Nanobody substitutions against a Paenibacillus phage tail fiber protein

An arginine sat just past the end of a strand, with another arginine two residues before it and nonpolar side chains nearby. This patch of a Paenibacillus phage tail fiber protein, whose sequence here may represent a single domain, was the site for a 121-residue nanobody. All structures and outcomes were computed, and none came from a binding experiment.

Target sequence: MAALTNYAEARLLNYLFRTGNVYVALYKTNPSDSNTGEEVSGGSYARQLISFGDPTQIADKGTIKNSSDVVFPVATAEWGTIAYVGVTDAATGGNLLAYKAVTNPRAVLISDRVRFLSNEFSVEID

Starting nanobody: EVQLVESGGGLVQPGGSLRLSCAASGRTSRIYEMGWFRQAPGKGRELVASIDLRDGDTYYPDSVEGRFTISRDNAKRMVYLQMNSLRAEDTAVYYCAAMEHLSEFDTWRYWGQGTQVTVSS

Predicted structure:
């Protein structure tokens, strides 16, 4: 299996995450590579548009980060404990492009807010 | 840590107005949103207004929309709740709260001690 160069990593990141609209989705269970996890539903929950900046190299990995805050609506129902986050290519349905485990999962109760500040949401490739 | 102190509560007749104030002090660098909750006796706490301290975006539930207005003065580290057209069901203890950003998620971490609002006919 060949390793990707820095140039190829950047090209793939630009292609997957910066040529069309992509969205953050929240998951209660591991979506896996087959997108079989339980996504949050109900209340005010909706996937949120995310914009990524230019790819850079961080610790020898191609990396992109969100260029502005991603702020979910105030929760109007219990969303449950969010264990994973993902990036999809559509606001509903679509395809899961990337996902990762949340470092410190938390229950999201009525009135809570989920927020990723600029540069806090990253995708890596190496 | 962050300390929040509310003021401005009191007794008011239905249809009247009150303005609540919340002063924030301490380490506020991780506070990106503030809000007001209320709790009537025997009921749970209910968010009635919030404001994003960076861009000024606000949220109100339907129960107070059009009657309550949250505003901020970042230089003074103050948040205000203007309550108009008050009704008996608005009677509650009102709490200022601050949402701390710690990682991937925000949480309502800091709370004031509350100020009583009583709307009596």
């Amino acid at each position: 299996m060949a390793a990707l160069t820095n140039y190829a990593e950047a090209r793939l990141l630009n292609y997957l995450f910066r040529t069309g609209n992509v969205y953050v989705a929240l998951y209660k269970t591991n979506p896996s590579d087959s997108n079989t996890g339980e996504e949050v539903s109900g209340g005010s929950y909706a996937r949120q548009l995310i914009s990524f900046g230019d790819p850079t190299q961080i610790a020898d990995k191609g990396t992109i980060k969100n260029s502005s805050d991603v702020v979910f609506p105030v929760a109007t129902a219990e969303w449950g404990t969010i264990a994973y986050v993902g990036v999809t290519d559509a606001a509903t349905g679509g395809n899961l492009l990337a996902y990762k485990a949340v470092t410190n999962p938390r229950a999201v109760l009525i009135s809570d807010r989920v927020r990723f500040l600029s540069n806090e949401f990253s995708v890596e490739i190496d | 840590e962050v300390q929040l102190v509310e003021s401005g509560g009191g007794l008011v007749q239905p249809g009247g107005s009150l303005r609540l104030s919340c002063a924030a002090s301490g380490r506020t660098s991780r506070i990106y949103e503030m809000g007001w909750f209320r709790q009537a006796p025997g009921k749970g706490r209910e968010l009635v207004a919030s404001i994003d301290l960076r861009d000024g975006d606000t949220y109100y539930p339907d129960s107070v929309e059009g009657r309550f207005t949250i505003s901020r003065d970042n230089a003074k580290r103050m948040v205000y709740l203007q309550m108009n057209s008050l009704r008996a069901e608005d009677t509650a203890v009102y709490y200022c709260a601050a949402m701390e950003h710690l990682s991937e998620f925000d949480t309502w971490r800091y709370w004031g001690q509350g100020t009583q609002v009583t709307v009596s006919s």

Numbering runs sequentially along each chain, without an antibody scheme. The arginines were target R115 and R113. In the starting model, binder E33 formed salt bridges with both, and binder D52 and D106 paired with R115. Binder F105 lay against a largely nonpolar patch, Y59 rested on target V74, and F37, L47 and W108 gathered around target S111. Each trial was made on, and compared with, the best design so far, called the reference.

Trial 1 changed D to E at position 52, in CDR2, and S to H at position 103, in CDR3. The modelled interface improved. Binder D52 had paired only with target R115, while the longer glutamate also reached R113. Position 103 went from grazing the target to having no steady contact. The added reach was a plausible cause, though neither substitution was tested alone. Both were carried forward.

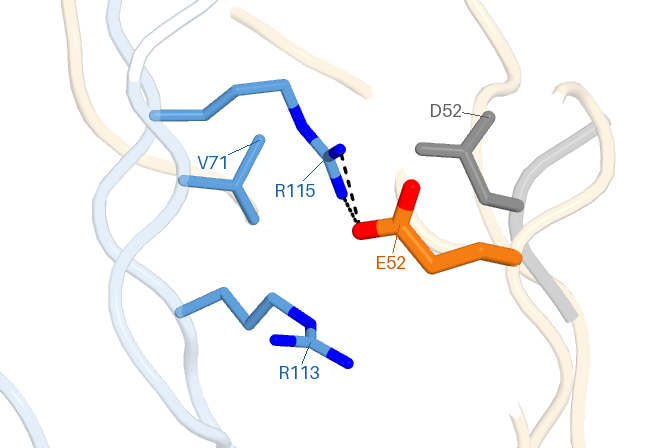
D to E at position 52 with target V71, R113 and R115; in close-ups the old side chain is gray, the new one orange and the target's residues blue. The close-ups each come from a single predicted structure, whose polar contacts are dashed; some don't hold up in repeat predictions, and the text doesn't count them.

Trial 2 combined F to L at position 105 with D to S at position 106, both in CDR3. The predicted effect was strongly negative. Leucine kept part of the phenylalanine's patch but lost target I82 and V108. Binder D106 had made a backbone hydrogen bond with target R113, a salt bridge with R115 and packing against both, whereas serine hardly reached either. Both replacements were smaller and probably left the surface poorly filled.

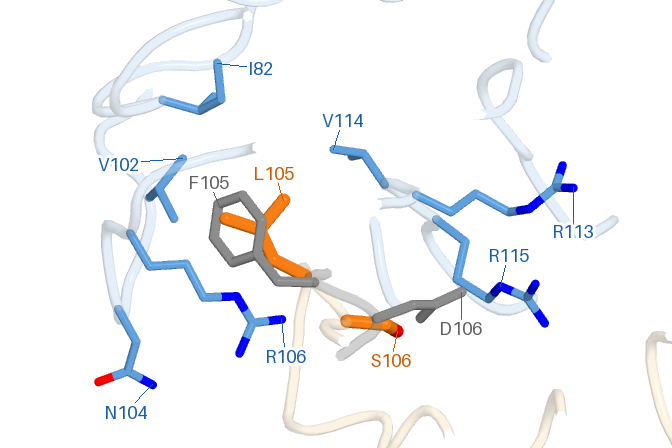
F to L at position 105 and D to S at 106, with target I82, V102, R106, R113 and R115.

Trial 3, S to D at position 50 in CDR2 with F to P at position 105, was heavily disfavored by the calculation. The new aspartate gained a salt bridge with target R113, but proline gave up packing on target I82 and V102. The backbone hydrogen bond between binder E104 and target R115 also vanished. Proline restricts the backbone and may have distorted CDR3, though the blame could not be divided.

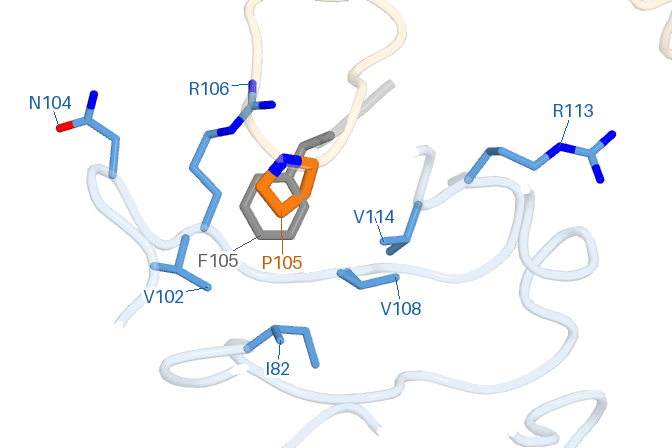
F to P at position 105, with target I82, V102, V108 and V114.

In trial 4, Y to E at position 59 in CDR2 was expected to reduce affinity sharply. The tyrosine had lain against target V74 and T76, and with glutamate the nanobody could not be placed reliably. A charged group was presumably a poor replacement for a broad ring on these uncharged side chains.

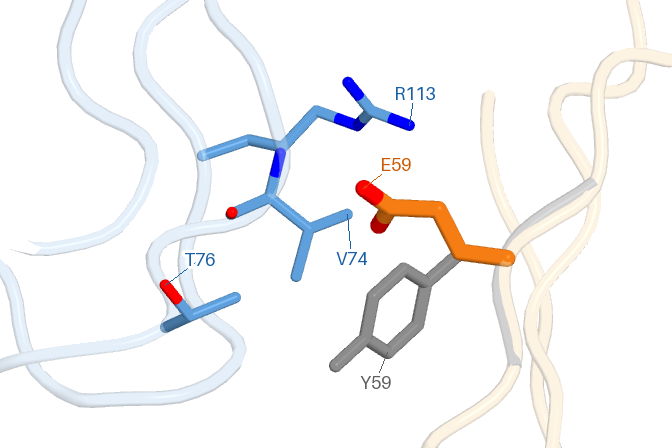
Y to E at position 59, laid onto the earlier design's pose, with target V74, T76 and R113.

Trial 5 paired R to S at position 54 in CDR2 with F to L at position 105, and the predicted effect was about neutral. Serine lost the salt bridge to target D69. Leucine packed on target P105, R106 and V114, while binder E104 gained hydrogen bonds to target T103. Unless the substitutions offset each other, both were tolerable, which pointed to the serine at 106 as the likelier problem in trial 2.

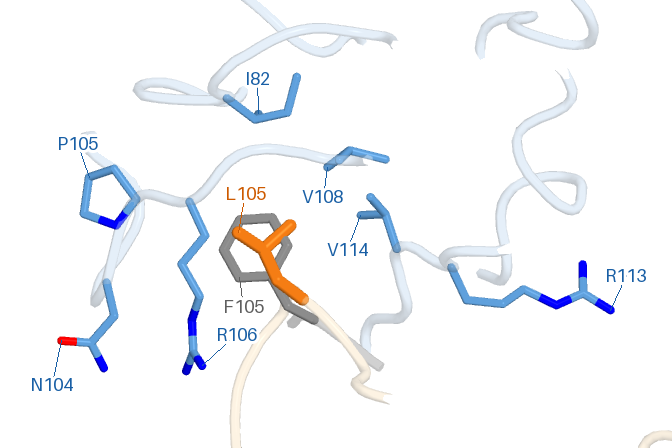
F to L at position 105, with target I82, P105, R106, V108 and V114.

With E to D at position 104 and T to S at position 107, both in CDR3, trial 6 was inferior by the score. Aspartate kept the backbone bond to target R115 and the packing on F116, but brought its charge close to target E120. Serine lost the threonine's hydrogen bond to target R106. Either the repulsion or the missing bond could have been responsible.

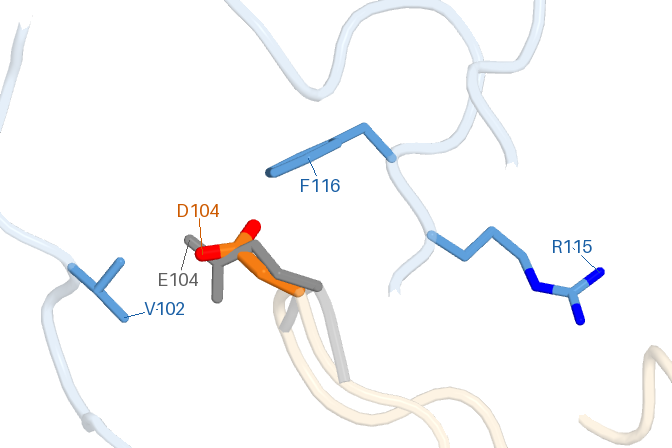
E to D at position 104, with target V102, R115 and F116.

Trial 7 made the single substitution D to Q at position 106, and the modelled interface deteriorated. Glutamine preserved the backbone bond to target R113 and the packing on both arginines, but the salt bridge to R115 became an ordinary hydrogen bond. A side chain that stayed polar without supplying charge appeared to be a poor trade.

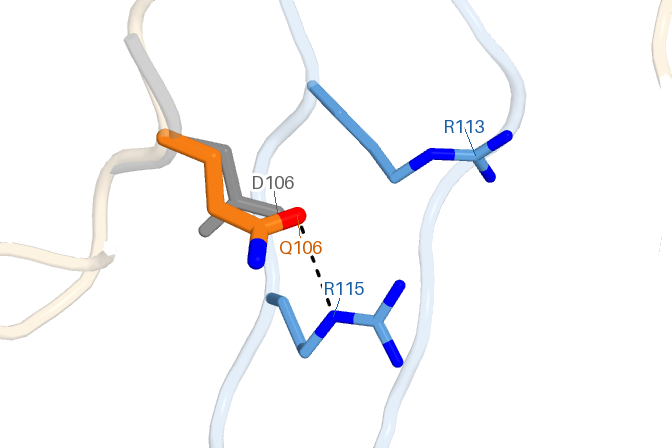
D to Q at position 106, with target R113 and R115.

Trial 8 joined E to Y at position 33, in CDR1, with E to D at position 104. The result was far inferior by the score. Tyrosine packed on target R113 and R115 but could not replace the glutamate's salt bridges to them. Binder D104 found target K100 yet again sat near E120. The drop exceeded that of trial 6, suggesting that the acid at 33 mattered.

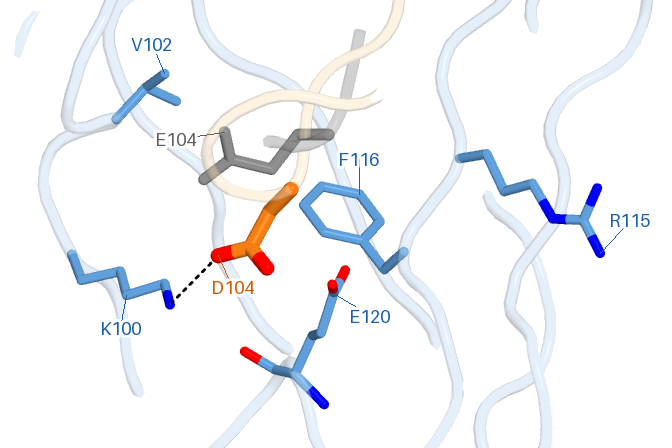
E to D at position 104, with target K100, V102, R115, F116 and E120.

Trial 9 tried Y to L at position 59, with a strongly negative predicted effect. Leucine left target V74 and T76 and only brushed R113. The nanobody shifted, and binder L47 and M99 lost their packing on target S111 and D112, respectively. Nonpolar character alone was apparently insufficient here, and the ring's size or shape seemed to help set the pose.

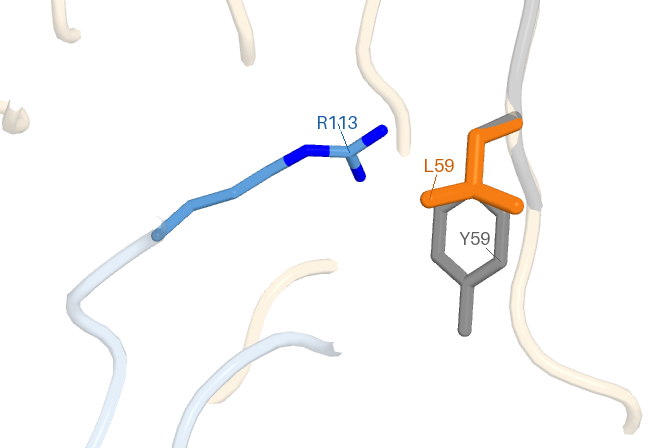
Y to L at position 59, with the old binder laid onto the new pose and target R113 drawn.

Trial 10 introduced E to D at position 33 and E to F at position 104, which together were expected to enhance affinity. The shorter acid still formed salt bridges with target R113 and R115. Phenylalanine retained the backbone bond to R115 and packed on target E120 as well as F116. An uncharged ring plausibly suited this spot better than an acid, although its share was not isolated. This design became the reference.

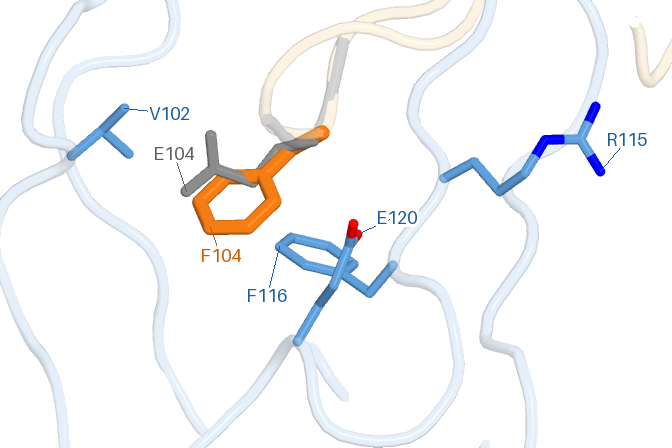
E to F at position 104, with target V102, R115, F116 and E120.

In trial 11, Y to E at position 32 and D to L at position 33, both in CDR1, made the modelled interface deteriorate badly. Binder E32 paired with target R115 but lost the tyrosine's packing on L117, and L33 held no lasting contact. Binder Y59 also came off target V74. As in trial 8, removing the acid at 33 accompanied a large loss, and an acid next door did not rescue it.

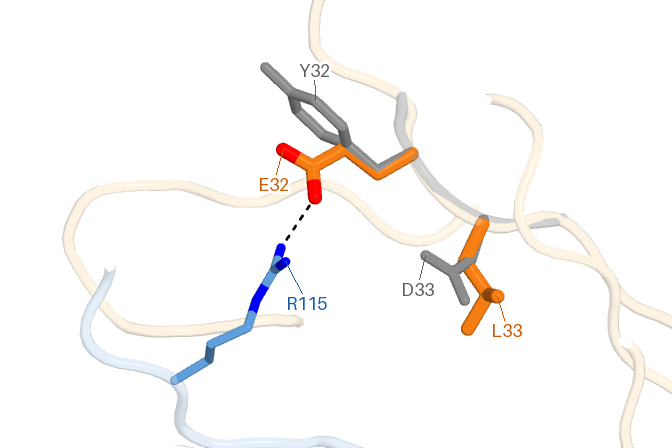
Y to E at position 32 and D to L at 33, with the old binder laid onto the new pose and target R115 drawn.

Trial 12, F to Q at position 105, left predicted affinity essentially unchanged. Glutamine gave up packing on target I82, V102, P105 and V108, but stayed against R106 and hydrogen-bonded to its backbone. Polar bonding may have compensated for the lost packing, so the ring was more replaceable than its contacts implied. The reference kept F105.

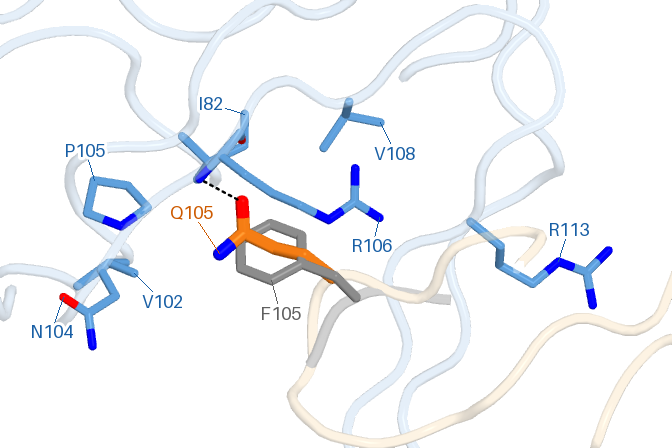
F to Q at position 105, with target I82, V102, P105, R106 and V108.

Trial 13 changed D to L at position 106 and was favored by the calculation. Leucine kept the backbone bond to target R113 and the packing on both arginines, although its salt bridge to R115 was gone, as was that of binder D33 to R113. The contacts alone did not explain the gain. Arginine has a hydrocarbon stem, which leucine may have covered at less cost than a polar group that must shed water. L106 was carried forward.

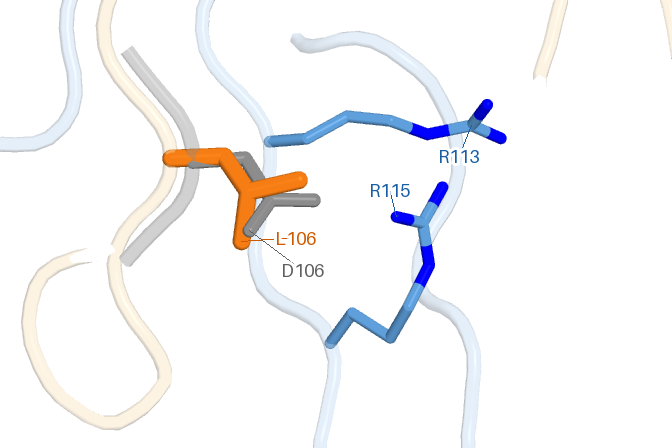
D to L at position 106, with target R113 and R115.

Trial 14 combined M to R at position 99, in CDR3, with L to Q at position 106, and the predicted effect was negative. Methionine had packed on target D112 and R113. Arginine instead bonded to the backbone of target S111 and placed a positive charge near R113. Glutamine again hydrogen-bonded to target R115. Salt bridges regained by binder D33 and E52 did not make up the difference, and either substitution could have contributed.

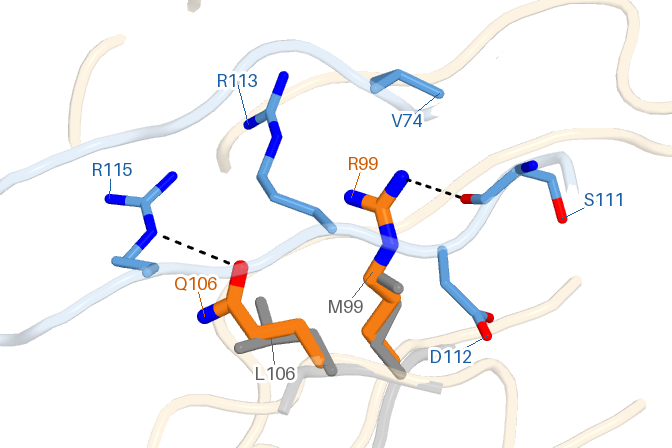
M to R at position 99 and L to Q at 106, with target V74, S111, D112, R113 and R115.

Trial 15, Y to M at position 59 with L to I at position 106, was expected to reduce affinity greatly. No dependable pose emerged to compare with the old contacts on target V74, R113 and R115. Given trials 4 and 9, losing the tyrosine could have been enough, so little was learned about isoleucine.

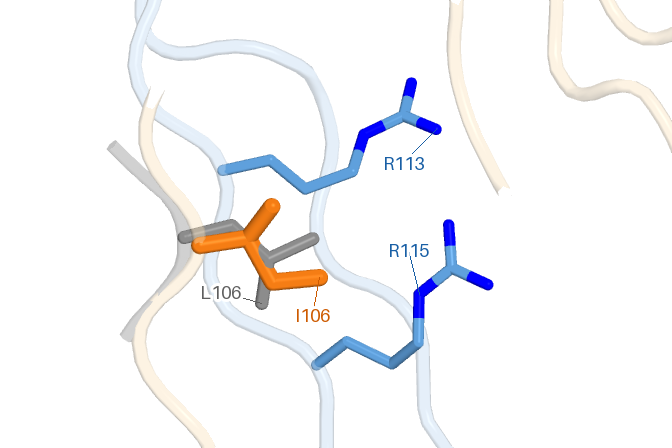
L to I at position 106, with target R113 and R115.

Trial 16 changed Y to P at position 59 and W to E at position 108, in CDR3. The calculation strongly disfavored the pair. Proline still touched target V74, but glutamate lost the tryptophan's packing on target S111 and its hydrogen bond to that residue's backbone. Binder F104 also lost its backbone bond to target R115. With both rings removed at once, their separate costs remained unknown.

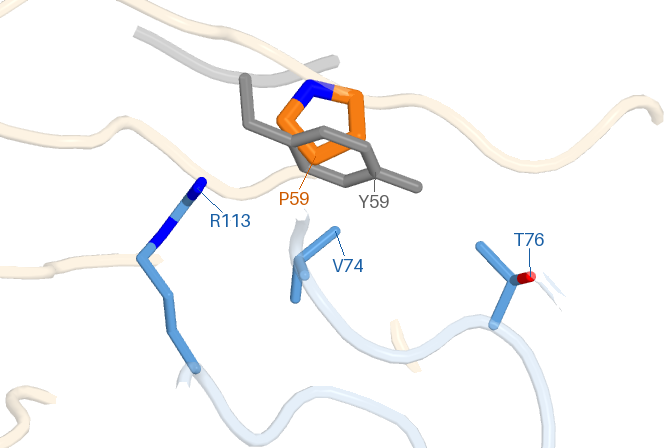
Y to P at position 59, with target V74, T76 and R113.

Trial 17, H to G at position 103, was superior by the score. Histidine had only skimmed target N104, R115 and E120, and glycine merely grazed E120, so no new contact accounted for the result. Glycine's backbone freedom may have helped CDR3 settle into place. This variant became the reference.

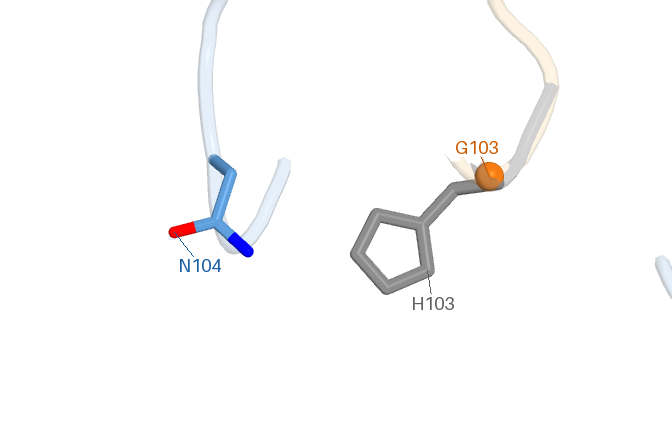
H to G at position 103, with target N104.

Trial 18 changed F to L at both positions 104 and 105, and the predicted effect was severely negative. Binder F104 had packed on target V85, V102, V114 and F116, with F105 covering the adjoining patch. With the leucines, the pose became uncertain. Since leucine at 105 had been tolerated in trial 5, the loss of F104, or of both rings together, was the likelier cause.

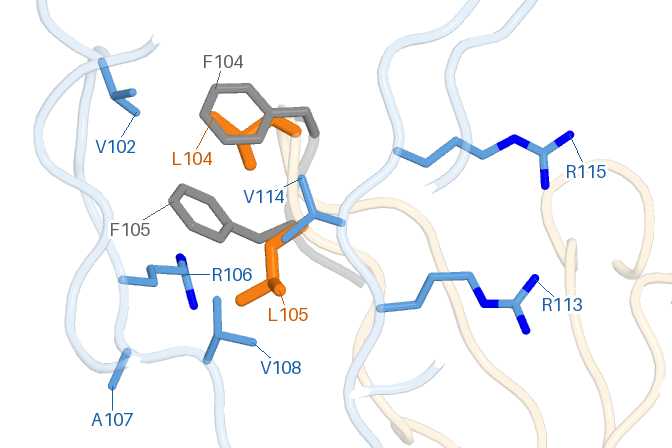
F to L at positions 104 and 105, with target V102, R106, V108, V114 and R115.

The best design overall came from trial 17. It had a confidently modelled interface and was far superior to the start by the score. Its substitutions were E to D at position 33, D to E at 52, H (originally S) to G at 103, E to F at 104 and D to L at 106.

Final nanobody: EVQLVESGGGLVQPGGSLRLSCAASGRTSRIYDMGWFRQAPGKGRELVASIELRDGDTYYPDSVEGRFTISRDNAKRMVYLQMNSLRAEDTAVYYCAAMEHLGFFLTWRYWGQGTQVTVSS

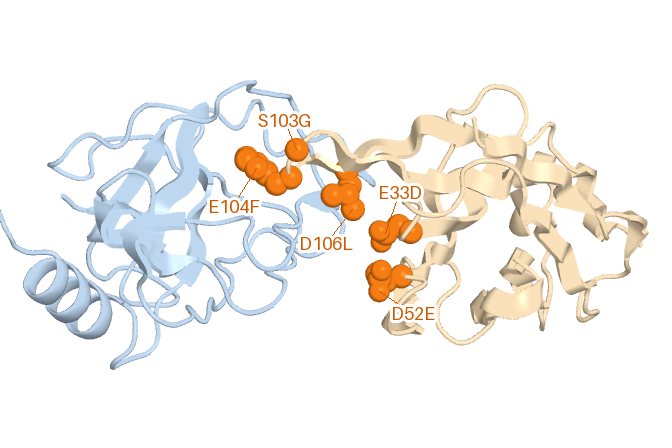
The whole final complex, with the target pale blue, the binder pale orange and side chains that differ from the start as orange spheres.

Against this target, the predictions favored a CDR3 that made backbone hydrogen bonds to target R113 and R115 and covered the surrounding surface with nonpolar side chains. That meant phenylalanine at binder position 104 over target V85, V102, V114 and F116, leucine at 106 against the arginines, and glycine at 103. Position 105 was more forgiving, tolerating leucine or glutamine in place of phenylalanine. Outside CDR3, the predictions favored tyrosine at 59 on target V74 and an acid at 33 facing R115. Binder E52 showed no steady contact in the final model, so its value was uncertain.

The calculation disfavored every replacement of binder Y59, and glutamine at 106. On weaker evidence from paired substitutions, it also argued against removing the acid at 33, stripping both rings from 104 and 105, replacing W108 beside target S111, or placing like charges near target E120 and R113.